# Nanobody mutations at a helical surface of a Pseudomonadota toxin

The site on this Pseudomonadota toxin is a largely nonpolar helical surface bordered by charged side chains and a histidine. A binder has to cover the hydrocarbon while leaving the polar groups with either water or a suitable partner. All structures and outcomes here are a model's predictions, plausible but not confirmed by measurement.

Target sequence, possibly a single domain of the toxin: MTGERLCILRLTSQAEADLEEIWLYGESEWSAAQADRYVDGLMAVLNLLCDMPGIARERMEFRPLVRIHPSGSHLIIYRMEEGGNLDVLRILGGCQNWRRLLEVLE

Starting nanobody: QVQLQESGGGLVQAGGSLRLSCAASGSTSGIQFIGWYRQAPGKQRELVAVIYNGEAHYADSVKGRFTISRDNAKNTVYLQMDSLRPEDTAVYYCNAYSTLDGGRDYWGQGTQVTVSS

Co-folded model of the target and the binder:
């Protein structure tokens, strides 16, 4: 992981559940070790987005306004708080109807 | 394992240019993103530029002055720094994240850049 953080990652309970589902799927399809590596990769991307928020642009077509960034087989749905913290709202698979799921975000 | 070796730092007058190099060796095929951080005395380390998914991204403080590029044949990443200012003075670190071997950050030892007024 990076040695110093300028940004704090916050995950909603839905995003935490999304990560758990991703881990369980990876474990069932490959192995616990491979599931760990995949989730660690997602976390590394989240830290990168924290360090450089401009990597993903705000999507003006959604309410609330969110940023969407692909990582591996998933989409990271997040927003930046005014204090510089990164709020992860969802981490959704490419096969999910993610547009419908985004309609219920607060 | 990935090893990163920086070079190209030094002393330069304000308005001048430097080109930093980061040579990557080892299991480099798994590198997901690679770039440059810098740390000035008394300040927190900050991400300056990164290549991720084949695209370059920059901190606002360096946009238009710095250019990151990658030569895959040489496994080398460059940071071209133009129009240097005294506030660019820092130790510059090459950093890579690799998905191989359980996912891991790798850091070079850093190279000093000093911009005199």
């Amino acid at each position: 992981m990076t040695g110093e953080r300028l940004c704090i990652l916050r995950l909603t309970s839905q995003a935490e559940a999304d990560l758990e589902e991703i881990w369980l799927y990876g474990e069932s399809e490959w192995s616990a070790a491979q599931a760990d590596r995949y989730v660690d990769g997602l976390m590394a991307v989240l830290n990168l987005l924290c360090d450089m928020p401009g990597i993903a642009r705000e999507r003006m077509e959604f309410r609330p306004l969110v940023r969407i960034h692909p990582s591996g087989s998933h989409l990271i749905i997040y927003r930046m708080e005014e204090g510089g913290n990164l709020d992860v709202l969802r981490i959704l698979g490419g096969c999910q109807n993610w547009r419908r799921l985004l309609e219920v975000l607060e | 394992q990935v090893q990163l070796q920086e070079s190209g730092g030094g002393l330069v007058q304000a308005g001048g240019s430097l080109r930093l190099s980061c040579a990557a060796s080892g299991s480099t095929s798994g590198i997901q993103f690679i770039g440059w951080y810098r740390q000035a005395p008394g300040k927190q380390r900050e991400l300056v530029a990164v290549i991720y998914n084949g695209e370059a991204h920059y901190a606002d403080s360096v946009k238009g002055r710095f250019t990151i590029s990658r030569d895959n044949a040489k496994n080398t990443v460059y940071l071209q720094m133009d129009s240097l200012r005294p506030e660019d003075t820092a130790v510059y670190y090459c950093n890579a994240y690799s998905t191989l071997d359980g996912g891991r950050d790798y850091w070079g030892q850093g190279t000093q850049v000093t911009v005199s007024s």

Numbering is sequential along each chain and follows no antibody scheme. Residues belong to the nanobody unless assigned to the toxin.

The toxin's Gly41, Ala44, Val45 and Leu48 form a helical stripe, with its Arg37 and Asp40 at one end and its Asp51, Met52 and Ile55 toward the other. Toxin His69 and Pro70 lie on a nearby strand. The nanobody engages this surface through its CDR loops and its framework, where Tyr37 hydrogen-bonds to toxin Asp51 and Leu47 rests against toxin Asp51 and Met52.

## Val50→Thr/Tyr52→Lys/Gly102→Leu

In CDR2, Val50 contacts toxin Leu48, while Tyr52 covers toxin Val45, Leu48, Ile55 and His69 and hydrogen-bonds to the histidine. Gly102 in CDR3 grazes toxin Arg37 and Asp40. Predicted binding is greatly reduced from the start, and no reliable complex forms. Burying a hydroxyl and a charge against hydrocarbon is a likely cost.

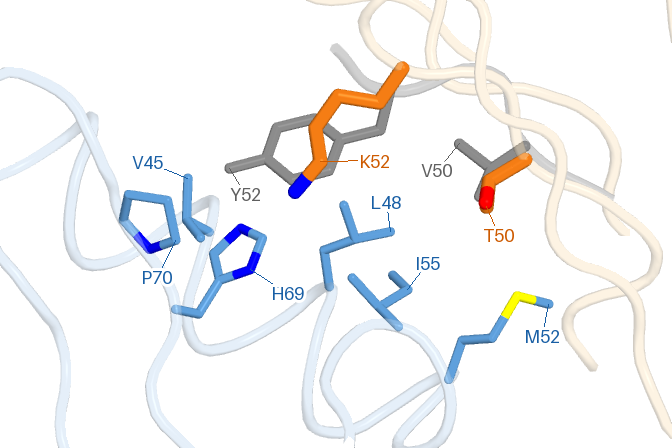
Tyr52→Lys/Val50→Thr overlaid on the earlier pose near toxin Val45, Leu48 and His69, with old side chains gray, new ones orange and toxin residues blue. These views use one predicted model apiece and draw its polar contacts as dashes; some don't hold up in repeat predictions, and the text doesn't count them.

## Gly102→Glu/Asp105→Glu

Both positions are in CDR3, where Gly102 skims toxin Arg37 and Asp40 and Asp105 has no lasting contact. The modelled interaction gets much weaker. The variant has no well-defined placement, and the sparse original contacts do not explain why.

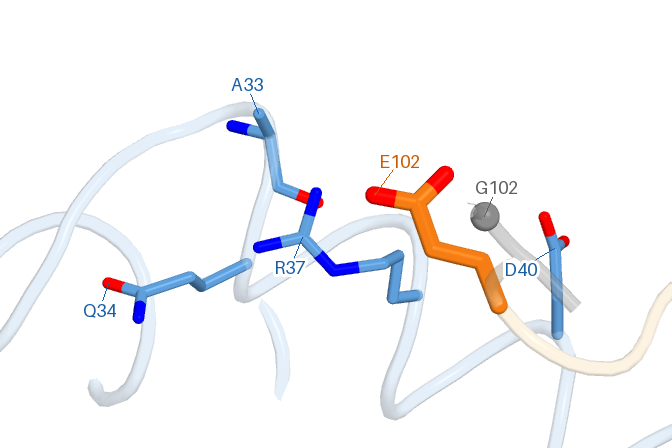
Gly102→Glu overlaid on the earlier pose, beside toxin Arg37 and Asp40.

## Phe33→Tyr/Tyr52→His/Asp105→Ser

Phe33 in CDR1 lies on toxin Ala44 and Leu48, Tyr52 spans the toxin's helix and His69, and Asp105 is off the interface. This variant is predicted to bind more weakly.

The pose shifts: Tyr33 leaves toxin Ala44 and hydrogen-bonds to toxin His69, which His52 also touches. Tyr97 gains a hydrogen bond to the backbone of toxin Gly41, but Tyr37 loses its bond to toxin Asp51, Val50 leaves toxin Leu48, and Arg104 approaches the like-charged toxin Arg37. The rearrangement appears to cost more than it gains.

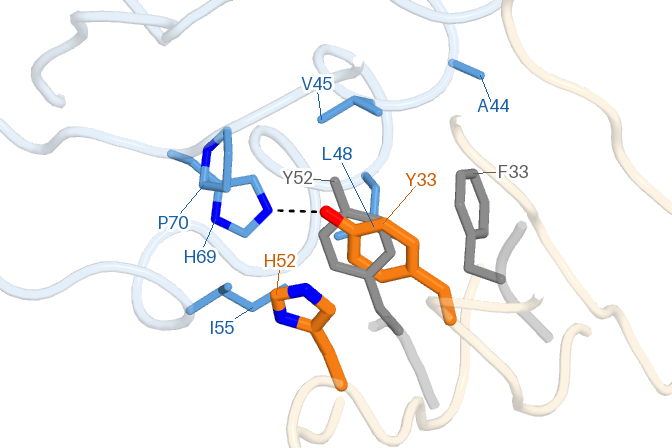
Phe33→Tyr/Tyr52→His with toxin Ala44, Leu48 and His69.

## Gly102→Trp/Asp105→Phe

Aromatic rings replace Gly102, at the edge of toxin Arg37 and Asp40, and the noncontacting Asp105. Computed binding goes down sharply, leaving no dependable pose. Large nonpolar groups may be ill suited to this charged rim, or may reshape CDR3.

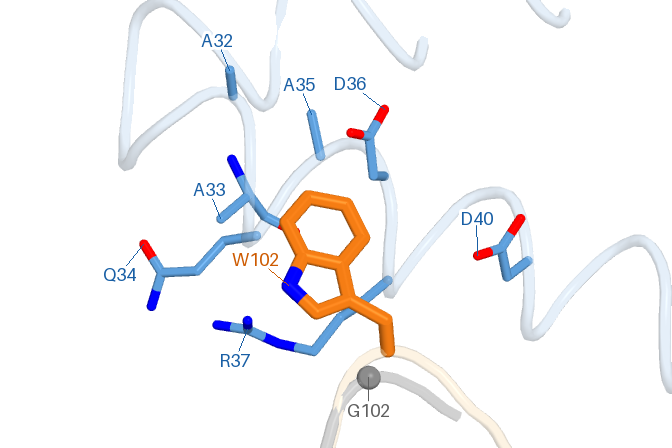
Gly102→Trp overlaid on the earlier pose, near toxin Asp36, Arg37 and Asp40.

## Phe33→Trp/Gly102→Asp

Phe33 sits over toxin Ala44 and Leu48, and Gly102 brushes the toxin's charged rim. The pair is predicted to weaken binding greatly. No clear complex emerges. The larger indole may fit poorly against the helix, although its effect cannot be separated from the aspartate's.

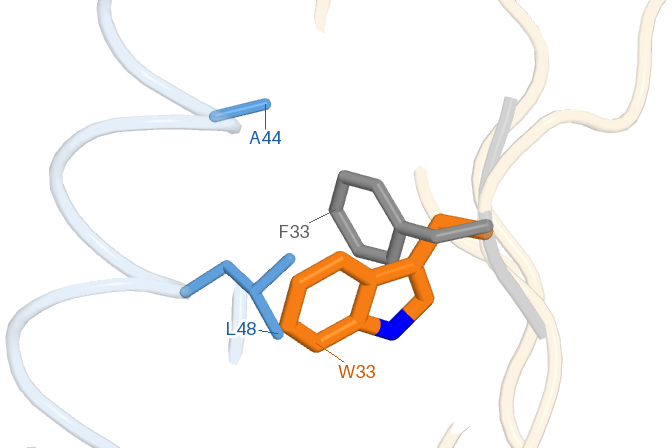
Phe33→Trp overlaid on the earlier pose, against toxin Ala44 and Leu48.

## Gln32→Leu/Tyr52→Glu/Ala56→Thr

Gln32 in CDR1 lightly meets toxin Gly41 and Val45, Tyr52 covers the nonpolar patch beside toxin His69, and Ala56 in CDR2 has no regular partner. The variant is predicted to bind far more weakly, with its position unresolved. A plausible cause is that Glu52 would have to shed water to face toxin Val45 and Leu48.

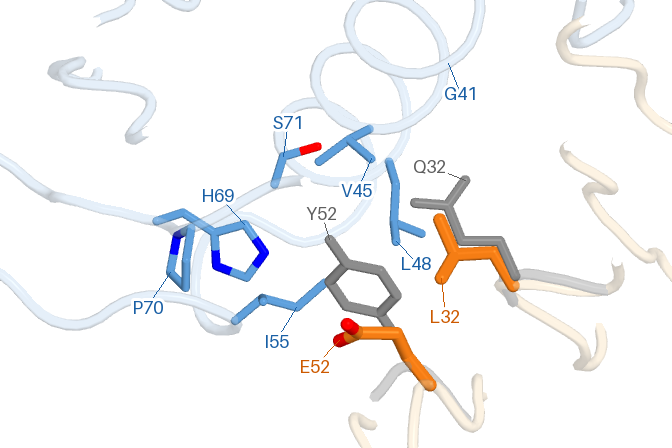
Tyr52→Glu/Gln32→Leu overlaid on the earlier pose, with toxin Gly41, Val45, Leu48 and His69.

## His57→Trp/Tyr58→Ser/Tyr97→Asp

In CDR2, His57 leans on toxin Ile55 and Tyr58 just reaches toxin Met52. Tyr97 in CDR3 covers toxin Ala44. Predicted binding is severely reduced, and the nanobody cannot be placed reliably. Asp97 would trade aromatic cover for a charge near toxin Asp40, and the bulk of Trp57 may also contribute.

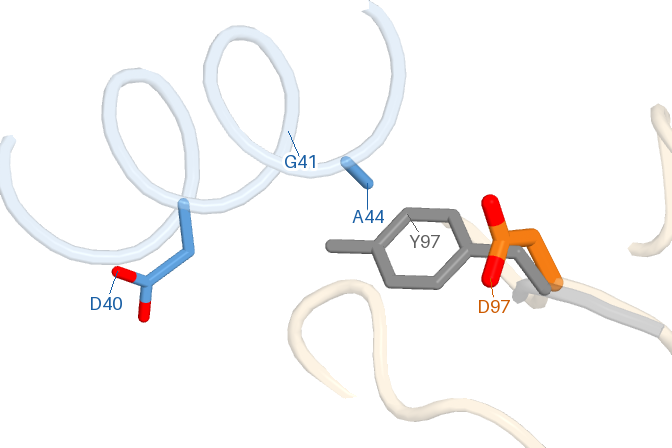
Tyr97→Asp overlaid on the earlier pose, near toxin Asp40, Gly41 and Ala44.

## Tyr58→Phe/Tyr97→Lys/Asp105→Gly

Tyr58 grazes toxin Met52, Tyr97 rests on toxin Ala44, and Asp105 makes no sustained contact. The modelled interaction gets weaker. In a shifted pose, Lys97 lies against toxin Asn47 instead, while Phe58 stays marginal and Gly105 remains unengaged. Losing the ring over toxin Ala44 is the likeliest explanation.

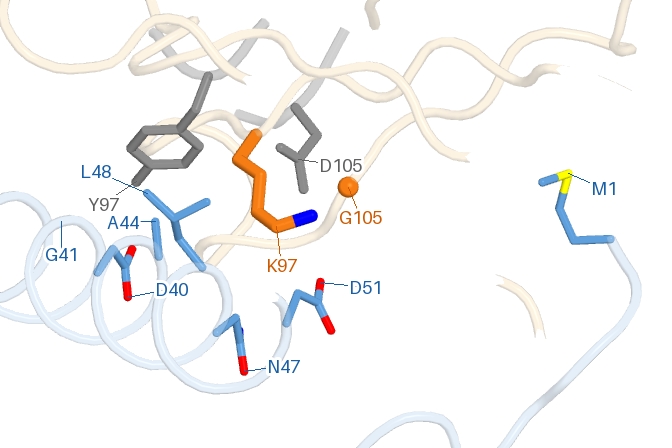
Tyr97→Lys/Asp105→Gly with toxin Asp40, Ala44 and Asn47.

## Val50→Phe/Tyr58→Thr

Val50 abuts toxin Leu48, and Tyr58 is at the fringe of toxin Met52. Computed binding goes down steeply, with no settled pose. Phenylalanine keeps position 50 nonpolar, so excess size may be the problem, though Thr58 could share responsibility.

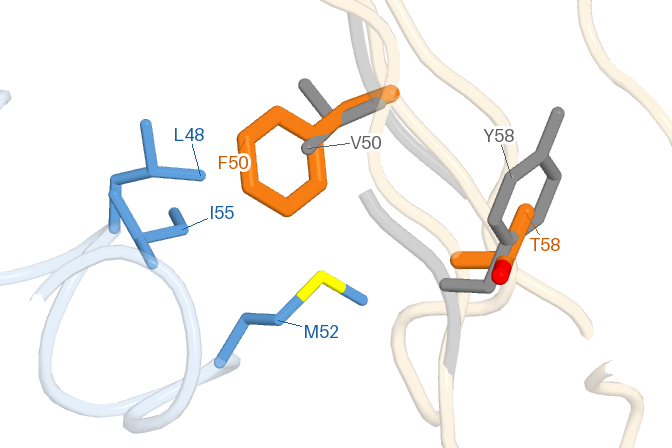
Val50→Phe/Tyr58→Thr overlaid on the earlier pose, beside toxin Leu48, Met52 and Ile55.

## Tyr58→Arg/Tyr97→Leu

This variant replaces the tyrosines that skim toxin Met52 and cover toxin Ala44, respectively. It is predicted to bind much more weakly than the start, still the best design so far. Its contacts are uncertain. Branched leucine may be a poor substitute for a flat ring, or the new charge may interfere.

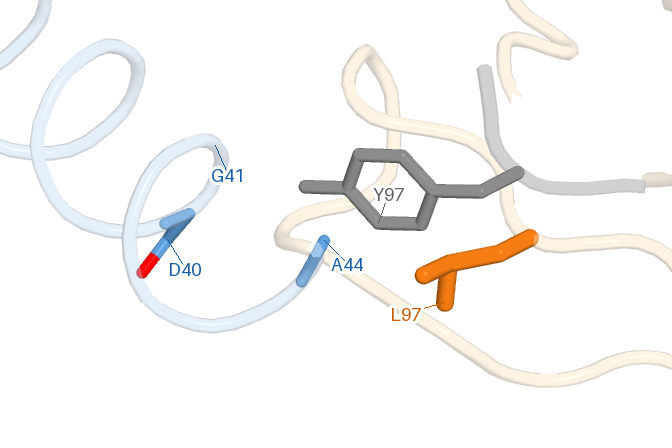
Tyr97→Leu with toxin Asp40, Gly41 and Ala44.

## Gln32→Leu/Leu100→Ser/Gly102→Glu

Gln32 brushes toxin Gly41 and Val45, Leu100 in CDR3 has no stable contact, and Gly102 borders toxin Arg37 and Asp40. Predicted binding is improved, and all three mutations enter the best design so far.

The contacts change too little to explain the gain: Leu32 still only brushes the same residues, Ser100 is unengaged, and Glu102 grazes toxin Asp40. Leucine may simply suit the nonpolar helix better than an amide does. Leu32 and Glu102 both appear in earlier unfavorable variants, so a combination's result need not apply to each member.

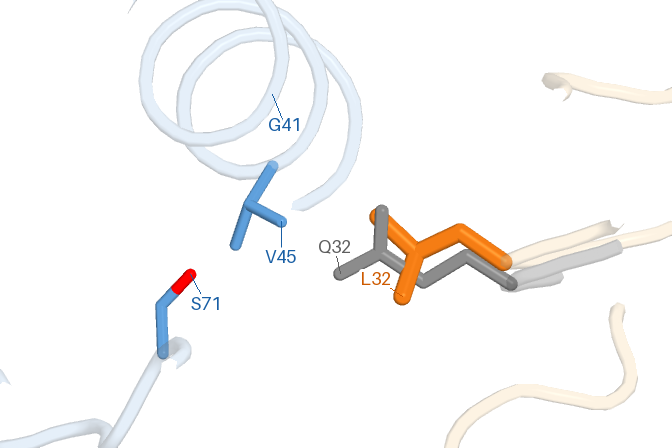
Gln32→Leu with toxin Gly41, Val45 and Ser71.

## Val50→Gln/Asp101→Gln

Val50 contacts toxin Leu48, whereas Asp101 in CDR3 has no consistent partner. Relative to the new best design so far, the modelled interaction gets far weaker and loses its defined geometry. A longer, polar side chain probably matches the toxin's leucine poorly.

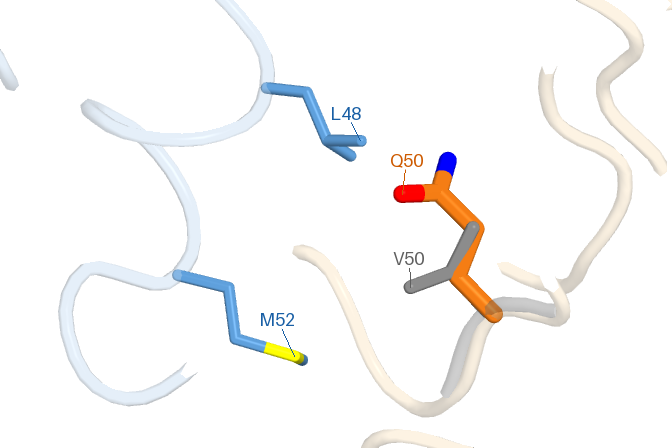
Val50→Gln overlaid on the earlier pose, near toxin Leu48 and Met52.

## Phe33→Arg/Tyr58→Leu

Phe33 covers toxin Ala44 and Leu48, and Tyr58 makes glancing contact with toxin Met52. These mutations are predicted to weaken binding severely. No credible pose results, plausibly because arginine brings a charge to the middle of the nonpolar stripe.

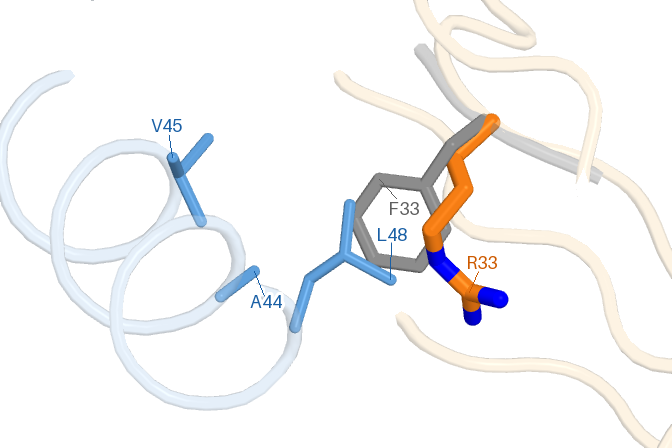
Phe33→Arg overlaid on the earlier pose, against toxin Ala44, Val45 and Leu48.

## Phe33→Tyr/Tyr52→Arg/Asp105→His

Phe33 lies on toxin Ala44 and Leu48, and Asp105 remains off the interface. Tyr52 now contacts toxin Val45, Leu48 and His69, keeping its hydrogen bond. Computed binding goes down by a large margin, with no trustworthy placement. Both the added hydroxyl and the arginine may be costly to bury here.

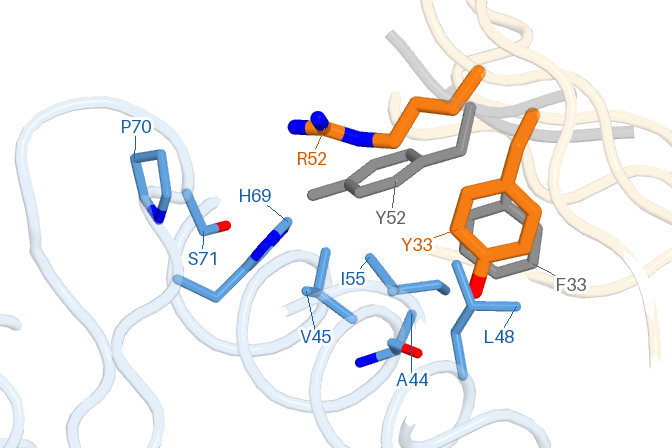
Tyr52→Arg/Phe33→Tyr overlaid on the earlier pose, with toxin Ala44, Val45, Leu48 and His69.

## Tyr52→Arg/Tyr58→Lys

Basic residues replace Tyr52, on toxin Val45, Leu48 and His69, and Tyr58, at the edge of toxin Met52. Predicted binding is greatly reduced, and the complex is poorly defined. Every variant with lysine, glutamate or arginine at position 52 fares similarly, suggesting that this patch disfavors charge of either sign.

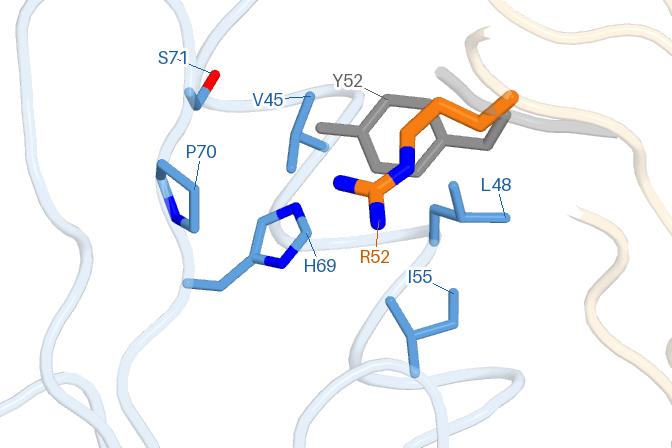
Tyr52→Arg overlaid on the earlier pose, near toxin Val45, Leu48 and His69.

## Tyr52→His/Asp105→Glu

Tyr52 touches toxin Val45 and Leu48 and hydrogen-bonds to toxin His69, while Asp105 has no persistent contact. The variant is predicted to bind more tightly, and both mutations are carried forward.

His52 gives up toxin Val45 but retains toxin Leu48 and the hydrogen bond. Leu32 now settles onto toxin Gly41 and Val45, and Asn53 hydrogen-bonds to the backbone of toxin Pro70. The smaller ring may let these neighbors approach, although an indirect effect of the noncontacting Glu105 is possible. His52 fares differently in the earlier variant with Tyr33 and Gln32, which suggests that its surroundings matter.

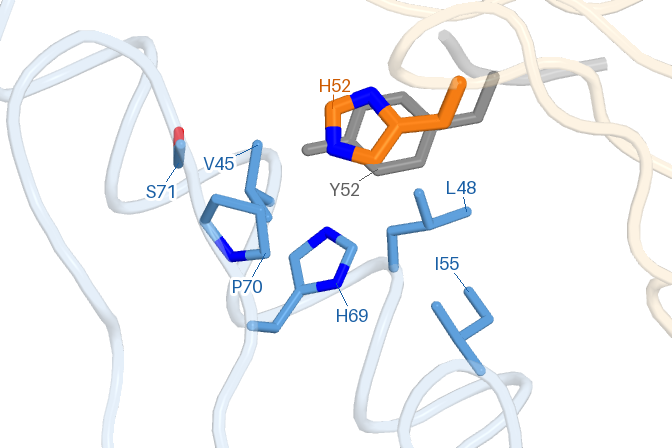
Tyr52→His with toxin Val45, Leu48, His69 and Pro70.

## Tyr97→Asp/Ser100→Pro

Within CDR3, Tyr97 rests on toxin Ala44 and Ser100 has no steady partner. The modelled interaction gets much weaker, and no pose is convincing. Proline may distort the loop, but the result also fits the other losses that accompany removal of the ring at position 97.

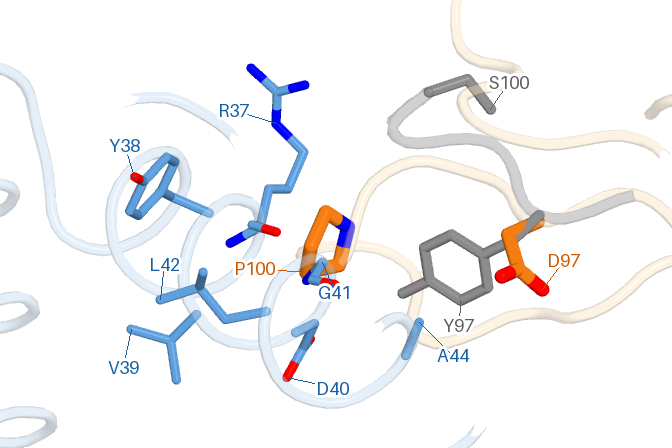
Tyr97→Asp/Ser100→Pro overlaid on the earlier pose, near toxin Arg37, Asp40, Gly41 and Ala44.

## His52→Ile/Tyr58→Val

His52 contacts toxin Leu48 and hydrogen-bonds to toxin His69, and Tyr58 skims toxin Met52. The pair is predicted to strengthen binding and joins the best design so far.

Ile52 fits against toxin Val45, Leu48 and His69, while Val58 remains peripheral. Better nonpolar packing appears to outweigh the lost hydrogen bond, though neither mutation is tested alone.

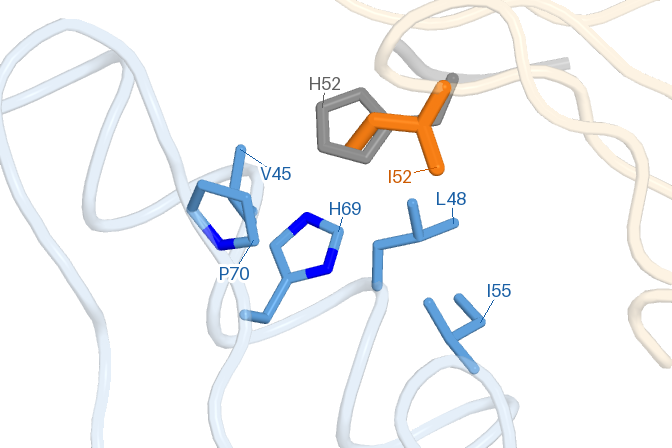
His52→Ile with toxin Val45, Leu48 and His69.

## His57→Leu/Ala59→Met/Glu102→Asn

His57 lies against toxin Ile55, Ala59 in CDR2 just reaches toxin Met52, and Glu102 now grazes toxin Arg37. Computed binding goes down sharply.

Leu57 keeps the contact with toxin Ile55, Met59 presses on toxin Met52, and Asn102 stays marginal, but Ile52 loses toxin Leu48. Extra packing at the edge may come at the expense of the center, and removing the negative charge near toxin Arg37 may also matter.

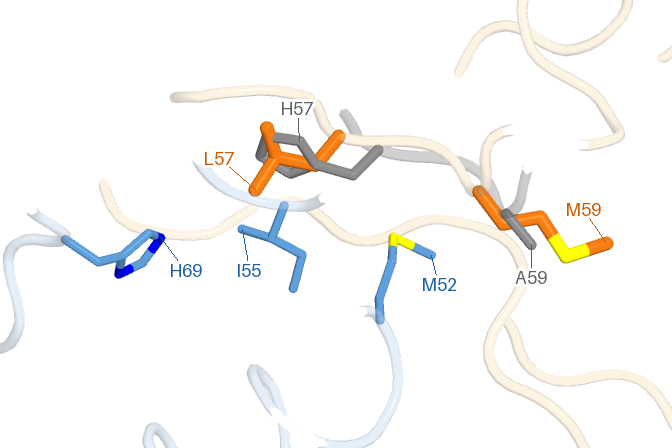
His57→Leu/Ala59→Met with toxin Met52, Ile55 and His69.

## Gln32→Leu/Tyr52→Ile/Tyr58→Val/Leu100→Ser/Gly102→Glu/Asp105→Glu

The best design overall carries these six mutations. It is predicted to bind far more tightly than the start, with a confidently modelled interface.

Final nanobody: QVQLQESGGGLVQAGGSLRLSCAASGSTSGILFIGWYRQAPGKQRELVAVIINGEAHVADSVKGRFTISRDNAKNTVYLQMDSLRPEDTAVYYCNAYSTSDEGREYWGQGTQVTVSS

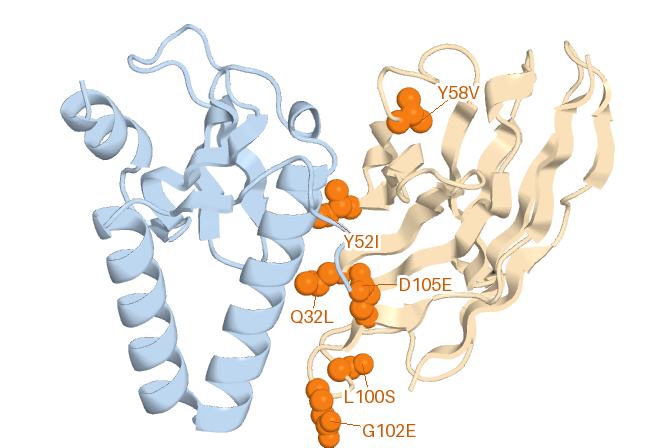
The whole final complex, with the toxin pale blue, the nanobody pale orange and side chains that differ from the start as orange spheres.

The predictions favor close nonpolar cover of the toxin's helix. Leu32 meets toxin Gly41, Phe33 spans toxin Ala44, Val45 and Leu48, and Tyr97 covers toxin Gly41 and Ala44. Positions 33 and 97 fare best with their original aromatic rings. Compact aliphatic side chains are favored in CDR2, with Val50 on toxin Leu48 and Ile52 against toxin Val45, Leu48 and His69.

Around this core, the favored design keeps Leu47 against toxin Leu48, Asp51 and Met52, and His57 on toxin Ile55. Hydrogen bonds run from Tyr37 to toxin Asp51, from Gln44 to the backbone of toxin Glu4, and from Asn53 to the backbone of toxin Pro70. Positions 58, 100, 102 and 105 make little direct contact and accept changes in some combinations.

Because every variant combines mutations, preferences at single positions remain inferences. With that limit, the predictions argue against charge at positions 33, 52 and 97, added bulk or polarity at 33 and 50, loss of the ring at 97, and peripheral packing gained at the expense of contact with toxin Leu48.